# Reading a nanobody interface on an archaeal tRNA-intron lyase

The starting design is a nanobody whose three binding loops, CDR1 to CDR3, sit against an archaeal tRNA-intron lyase. Every structure and binding effect here is computed, not measured.

Target: MKQKFPIYLSGESLFSNSQKAFTFENSKKLGEIKNGKIIYSPFEAFYLLEEGKADIIHNNKTLKEQELMKIFTRKDKEFSVKYLVFKNLRKKGYIVKTGLKFGTEFRVYAKNEKHARWLVFPTASRNKINWQEFVSKNRIAHSTGKKMLIAIADSEQDISYYEISWLKI

Starting design: QVQLVETGGGLVQAGGSLRLSCATSGFTSSIYFMGWYRQAPGKERELVASILTGSKINYADSVKGRFTISRDNAKNTISLEMNSLKPDDTAVYYCNINTIDDPDKDNWGQGTQVTVSS

Backbone model:
């Protein structure tokens, strides 16, 4: 049985200096190396917790899954929807990293690809589409050589994916 | 070859103001992301303010209402106007851009020190 490694929550920072953390960064691109440690997004930390790979430590206490979900949802009311998409793509073998510089939630790499294939916009099926945001996001994807991928989670947590292509007619 | 040169850092008393400037050059395609980051000693580099193509401007919560990012396309400069400075704003400030022809490559300046005394 493999032993879990610690991820420390301090303020808004999620980090680990465990050798297992470096191993997962190298093999699965989970987290980023910064200043001799691995820094995690909330999605990556929650994923490692849910997969039984890591414990989240705050003030010398191990947080339970529900406690961590409350913390992340307080800062981002759409965290759970976004996490469903993150998890689904990671489970399919894709590498999922932040897409915030592209104006989307995630940038996604297929296995062994040097460049991200998709800029992913996760949303719940109950949400309304802002067409100005849609056009802006797709323009950035097209200009940077990527495809926009709309990921829609329904109330039963099923996710449908729609790849958007820019066409000049 | 993309080059970024930050200027405008220095020592200032709390409550004071500074204006950072980043001269950009050497790119052959459009810039889609422009940002100012900062790194205090012992902390991770953090985003302070950014402009995404399409005029979306974002600020870190800690600087909203005090800092203003702007771009002058004619001069290829990115500015950060910092008002009501606090000691907690003390950091090295870095300019960053991404271009559409190599969009995953971050282009960083060397940074400029901002020190806010109490």
């Amino acid at each position: 049985m493999k032993q879990k490694f610690p991820i420390y929550l301090s303020g808004e920072s999620l980090f680990s200096n465990s050798q297992k953390a470096f191993t997962f960064e190298n093999s699965k691109k989970l987290g980023e190396i910064k200043n001799g440690k691995i820094i995690y997004s909330p999605f990556e930390a929650f994923y490692l917790l849910e997969e039984g790979k890591a414990d989240i430590i705050h003030n010398n206490k191990t947080l339970k899954e529900q406690e961590l979900m409350k913390i992340f949802t307080r800062k981002d009311k759409e965290f759970s929807v976004k996490y469903l998409v993150f998890k689904n793509l990671r489970k399919k073998g894709y590498i999922v990293k932040t897409g915030l510089k592209f104006g989307t939630e995630f940038r996604v790499y297929a296995k062994n690809e040097k460049h991200a294939r998709w800029l992913v916009f996760p949303t719940a099926s109950r949400n309304k589409i802002n067409w100005q945001e849609f056009v802006s996001k797709n323009r950035i994807a097209h200009s940077t050589g990527k495809k926009m991928l709309i990921a829609i989670a329904d109330s039963e947590q099923d996710i449908s994916y729609y790849e958007i292509s820019w066409l000049k007619i | 070859q993309v080059q970024l040169v930050e200027t405008g850092g220095g020592l200032v008393q709390a409550g004071g103001s500074l204006r950072l400037s980043c001269a950009t050059s050497g790119f052959t395609s459009s810039i889609y992301f422009m940002g100012w980051y900062r790194q205090a000693p012992g902390k991770e580099r953090e985003l302070v303010a950014s402009i995404l193509t399409g005029s979306k401007i974002n600020y870190a919560d800690s600087v909203k209402g005090r800092f203003t990012i702007s771009r002058d396309n004619a001069k290829n400069t990115i500015s950060l106007e910092m008002n009501s400075l606090k000691p907690d704003d003390t950091a090295v400030y870095y300019c960053n851009i991404n271009t559409i022809d190599d969009p995953d490559k971050d282009n960083w300046g060397q940074g400029t020190q901002v020190t806010v005394s109490s």

Numbering is sequential along each chain rather than by an antibody scheme. The binder's F33 packs on target K101, while its N96 and N98 hydrogen-bond to that lysine and D106 forms a salt bridge with it. Binder Y32, L52 and P103 gather around target F102, and L52 and I100 reach the helix carrying target I140 and S143. Binder D104 pairs with target K146, and framework E44 with target K37.

Each trial makes substitutions in the parent sequence, the binder that is best so far.

## Trial 1

Is binding lost with Y to M at position 32?

Prediction: Yes, binding declines. In CDR1, Y32 packs against target F102 and T144, and the variant has no reliable pose. Flexible methionine may fill that space less well. The parent sequence stays.

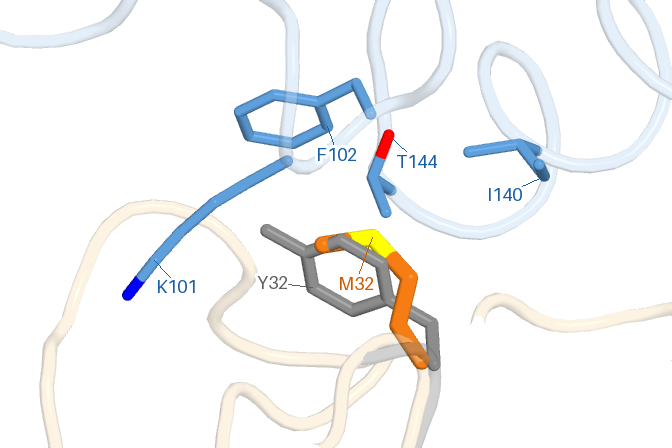
Y to M at 32, overlaid on the parent's pose near target F102 and T144, with the old side chain gray, the new orange and target residues blue. Dashes in these pictures mark polar contacts in a single prediction; the text counts only contacts that most of the models share.

## Trial 2

Would Y to F at position 32, F to G at 33, I to L at 100 and D to N at 104 make binding weaker or stronger?

Prediction: Weaker, most likely. Glycine removes the ring lying on target K101, and asparagine removes the charge paired with target K146. With four changes and no dependable pose, none can be singled out, and all are dropped.

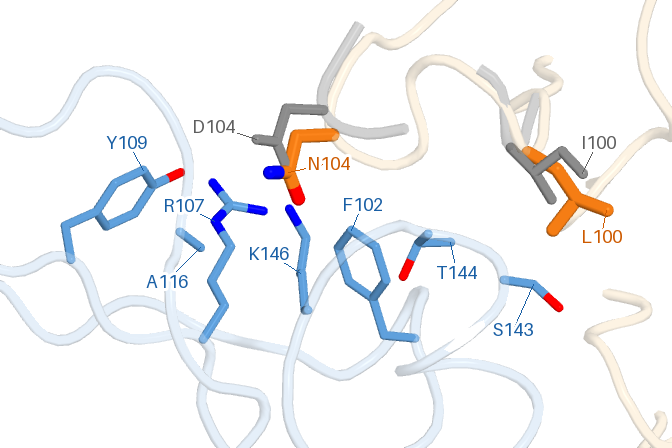
D to N at 104 and I to L at 100, overlaid near target S143 and K146.

## Trial 3

Should we expect to keep, gain or lose binding with Y to N at position 32, I to V at 100, P to L at 103 and D to S at 106?

Prediction: Likely to lose it. The set alters two residues touching target F102 and gives up the salt bridge to target K101. Either could matter, but the placement is too uncertain to tell. The parent sequence stands.

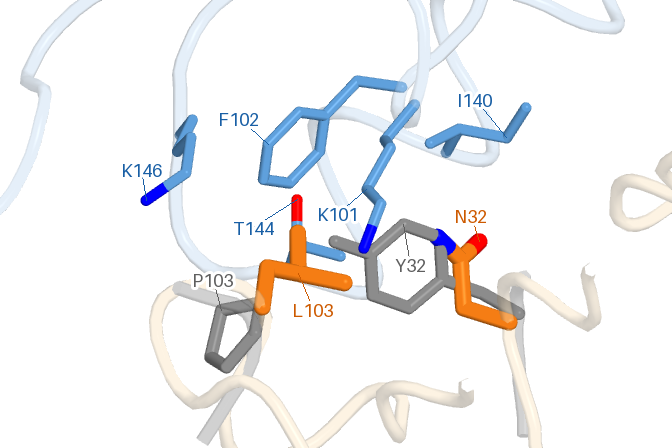
P to L at 103 and Y to N at 32, overlaid near target F102 and T144.

## Trial 4

Would P to Q at position 103 tighten or loosen the grip?

Prediction: Tighten it. In CDR3, proline only packs on target F102 and T144. Glutamine keeps the F102 contact and hydrogen-bonds to target K146 and the backbone of T144, which plausibly explains the gain.

Nearby, binder D104 switches its salt bridge from target K146 to R107. Binder Y32 and L52 now touch target K101, while I100 eases off target S143 and E44 leaves target I39. This becomes the parent sequence.

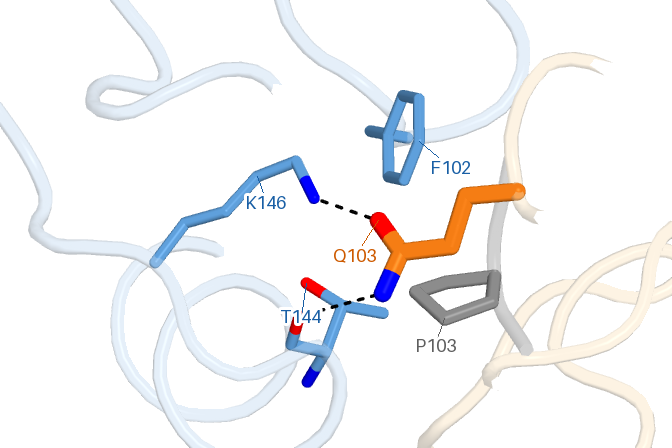
P to Q at 103 with target F102, T144 and K146.

## Trial 5

Does D to E at position 106 raise binding?

Prediction: It doesn't; it lowers it sharply. This CDR3 aspartate pairs with target K101. Glutamate keeps the charge but adds a carbon, and no convincing pose emerges, suggesting that reach matters as well as charge. D106 stays.

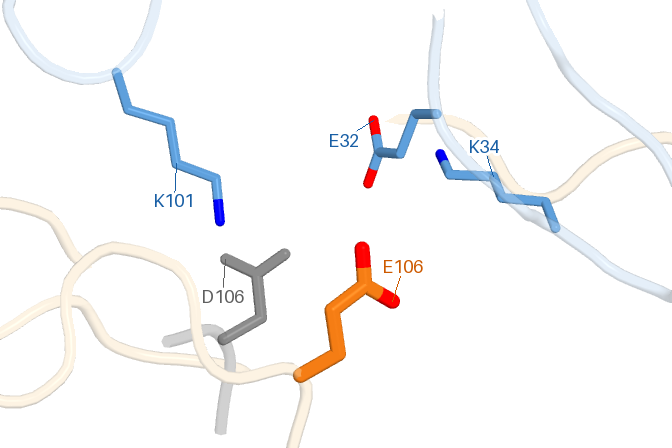
D to E at 106, overlaid near target E32, K34 and K101.

## Trial 6

Is there any binding penalty from T to W at position 53?

Prediction: Yes, a large one. In CDR2, T53 only grazes target I140 and S143. The variant cannot be placed reliably, perhaps because tryptophan needs more room than the helix leaves. It is discarded.

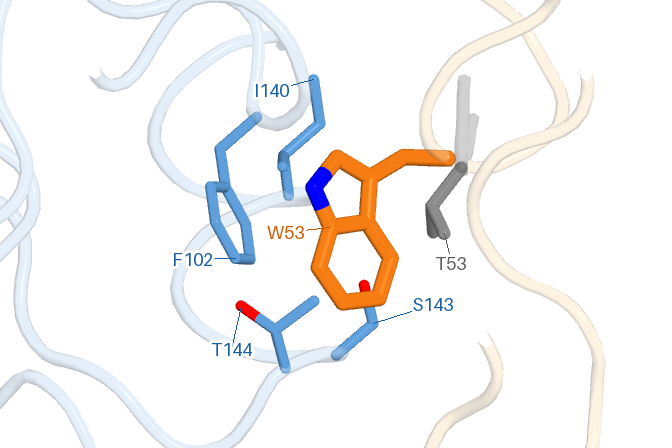
T to W at 53, overlaid near target I140 and S143.

## Trial 7

Is binding lost with N to G at position 98?

Prediction: Yes, it falls. N98 in CDR3 both hydrogen-bonds to and packs on target K101. Glycine has no side chain to do either and may also loosen the loop. The pose becomes uncertain, and N98 is retained.

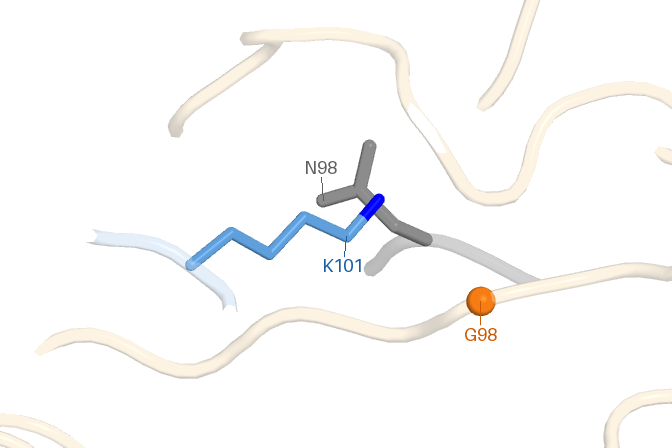
N to G at 98 with target K101.

## Trial 8

Would F to R at position 33, T to I at 53, I to A at 100 and D to T at 106 make binding weaker or stronger?

Prediction: Much weaker, most likely. The set puts a positive charge where F33 meets target K101 and removes that lysine's acidic partner. Repulsion is plausible, but there is no trustworthy pose and the other changes may contribute. None is kept.

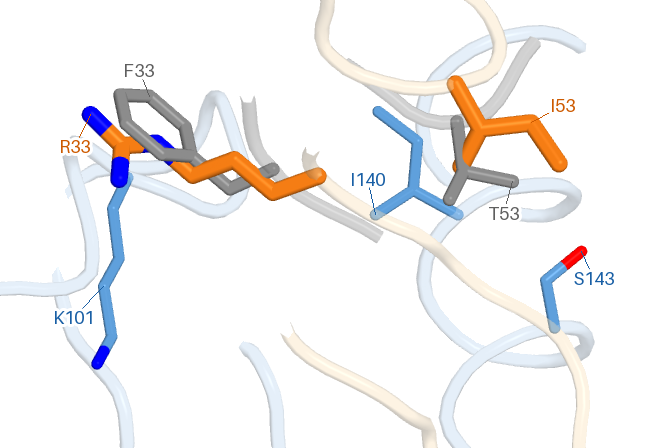
T to I at 53 and F to R at 33 with target K101, I140 and S143.

## Trial 9

Is L to E at position 52 expected to keep, gain or lose binding?

Prediction: Likely to lose a great deal. This CDR2 leucine packs on target K101 and F102, and the variant finds no settled pose. Despite the nearby lysine, burying a charge against a phenyl ring is probably costly. The parent sequence remains.

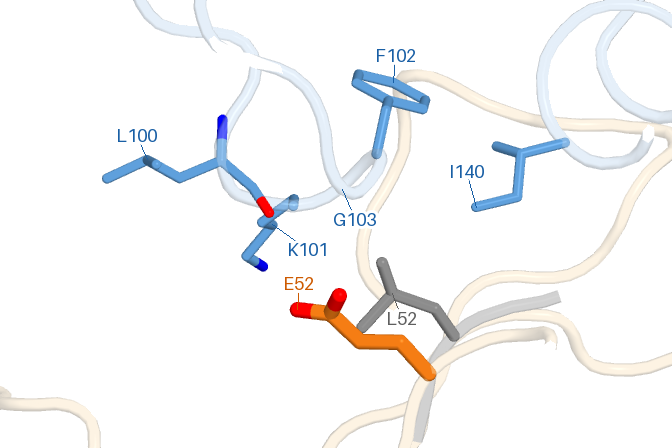
L to E at 52 with target K101, F102 and I140.

## Trial 10

Would T to V at position 53, G to K at 54, D to H at 101 and D to S at 104 tighten or loosen the grip?

Prediction: Loosen it greatly. Binder D104 pairs with target R107 and hydrogen-bonds to target Y109, and serine cannot supply its charge. The new lysine might also repel target R139. Without a reliable pose these remain guesses, and the set is dropped.

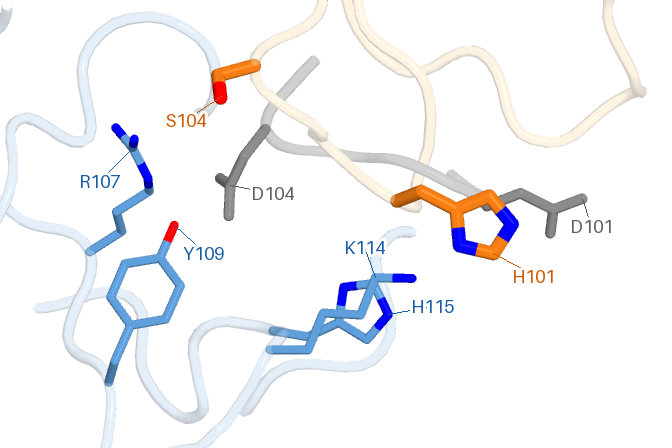
D to S at 104 and D to H at 101, overlaid near target R107, Y109 and H115.

## Trial 11

Does I to A at position 100 raise binding?

Prediction: It doesn't; it lowers it steeply, leaving no credible pose. I100 merely brushes target S143, so its contacts don't explain the loss. Its bulk may help shape CDR3, and it stays.

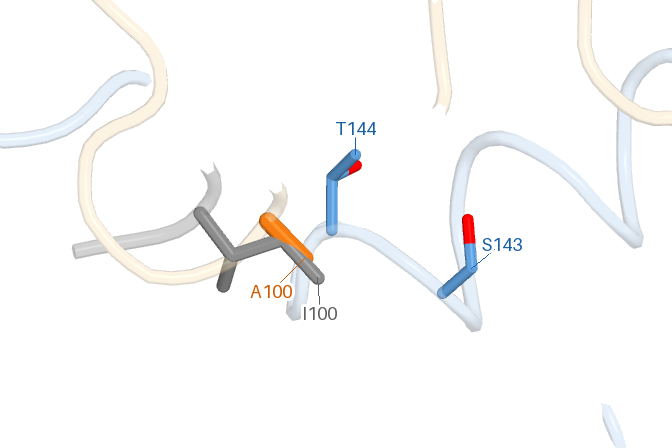
I to A at 100 with target S143 and T144.

## Trial 12

Is there any binding penalty from F to Y at position 33, L to I at 52, S to F at 55 and K to Q at 56?

Prediction: None; it's a bonus. Y33 still packs on target K101, and I52 adds target I140 to leucine's contacts. F55 packs on target G103 and S136, where serine had no lasting contact. Position 56 has no lasting contact before or after. Broader packing may help, though no substitution can take sole credit. All four enter the parent sequence.

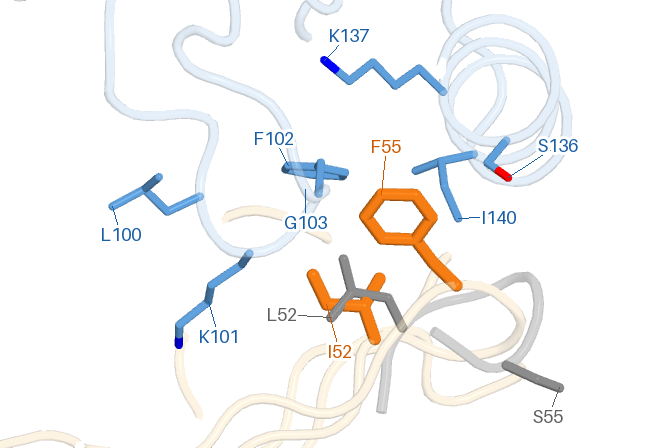
L to I at 52 and S to F at 55 with target F102, G103, S136 and I140.

## Trial 13

Is binding lost with F to V at position 55?

Prediction: No, it's preserved. Valine keeps target S136 and trades G103 for I140, while binder Q103 slips off target F102. A ring seems unnecessary at this CDR2 position, but with no clear gain, F55 stays.

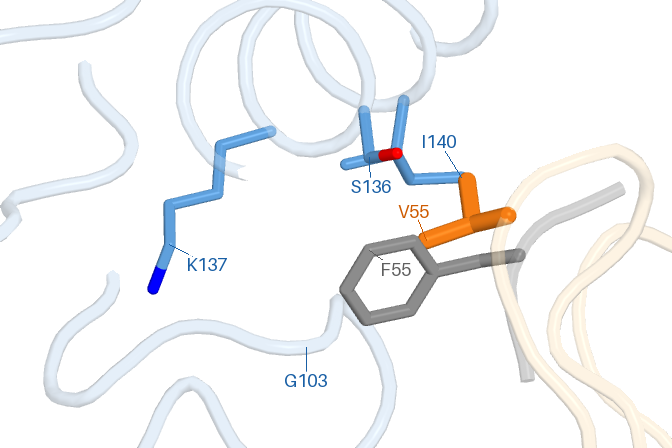
F to V at 55 with target G103, S136 and I140.

## Trial 14

Would Y to M at position 32, Y to R at 33, N to H at 98 and D to E at 104 make binding weaker or stronger?

Prediction: Far weaker, most likely. Three of the replaced residues touch target K101, so disturbing its surroundings is a reasonable suspect. No firm pose is available to check this, and the parent sequence is unchanged.

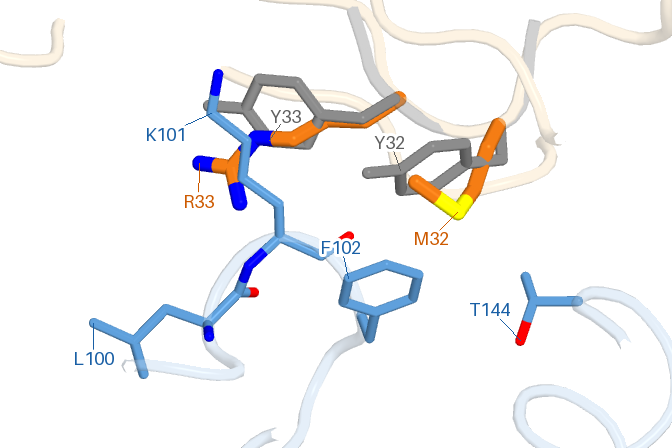
Y to M at 32 and Y to R at 33, overlaid near target K101, F102 and T144.

## Trial 15

Should we expect to keep, gain or lose binding with Y to L at position 32, F to G at 55, I to Y at 100 and D to E at 104?

Prediction: Likely to keep it. L32 holds only target F102, and G55 gives up the packing of F55. Meanwhile, Y100 hydrogen-bonds to target S143 and packs on it and T144, E104 keeps the links to target R107 and Y109, and binder T53 meets target I140. Gains may offset losses. The variant is not carried forward.

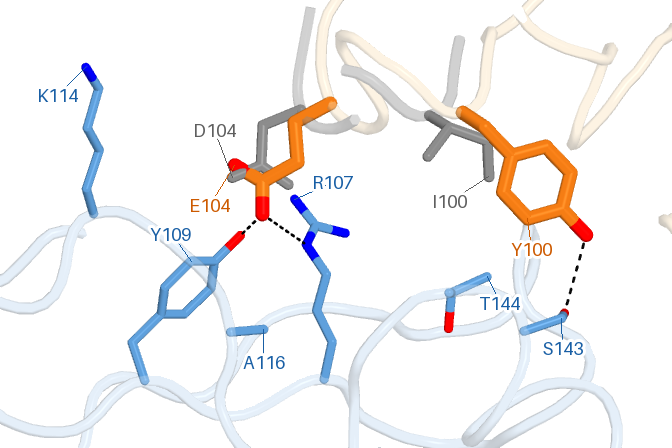
D to E at 104 and I to Y at 100 with target R107, Y109, S143 and T144.

## Trial 16

Would T to S at position 53 tighten or loosen the grip?

Prediction: Tighten it considerably. Threonine only skims target I140, whereas serine hydrogen-bonds to target S143. Binder F55 gains target R139, and Q56 now hydrogen-bonds to target S136 and packs on I140. Binder Y32 leaves target K101, and F55 leaves target G103. Shedding a methyl group may let CDR2 settle against the helix, which also fits tryptophan's poor showing. S53 is kept.

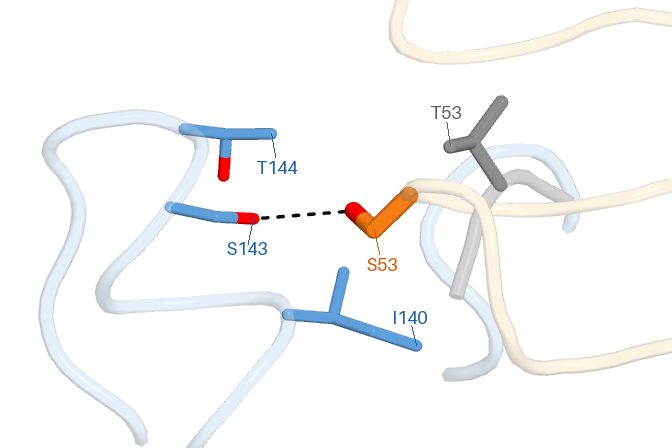
T to S at 53 with target I140, S143 and T144.

## What this target wants

The best design carries the substitutions from trials 4, 12 and 16. It is predicted to bind far better than the start, with moderate confidence in its interface.

Final design: QVQLVETGGGLVQAGGSLRLSCATSGFTSSIYYMGWYRQAPGKERELVASIISGFQINYADSVKGRFTISRDNAKNTISLEMNSLKPDDTAVYYCNINTIDDQDKDNWGQGTQVTVSS

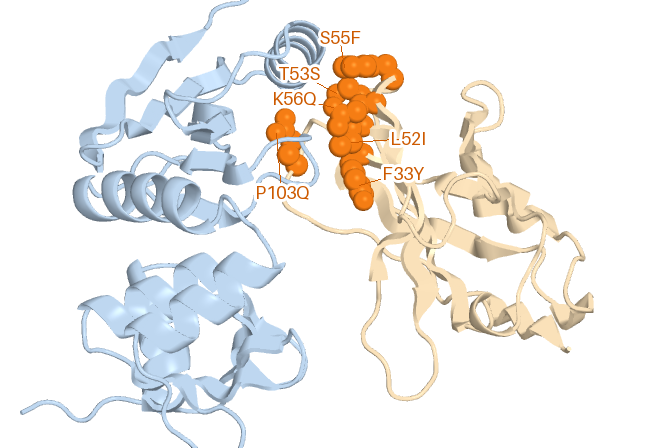
The final complex, with the target pale blue, the binder pale orange and side chains that differ from the start as orange spheres.

Around target K101, the predictions favor a binder with an aromatic ring at 33, asparagines at 96 and 98, and aspartate at 106. Target F102 suits hydrophobic packing from binder positions 32 and 52. In CDR3, they favor bulk at 100, glutamine at 103 for target T144 and K146, and an acid at 104 for target R107 and Y109. Along the target helix, they favor a small serine at 53, supported by glutamine at 56 and a more forgiving hydrophobic position at 55.

The predictions argue against methionine at 32, an acid at 52, a bulky ring at 53, stripping down 98 or 100, and lengthening the acid at 106. Arginine at 33 is also suspect, though it appears only alongside other substitutions.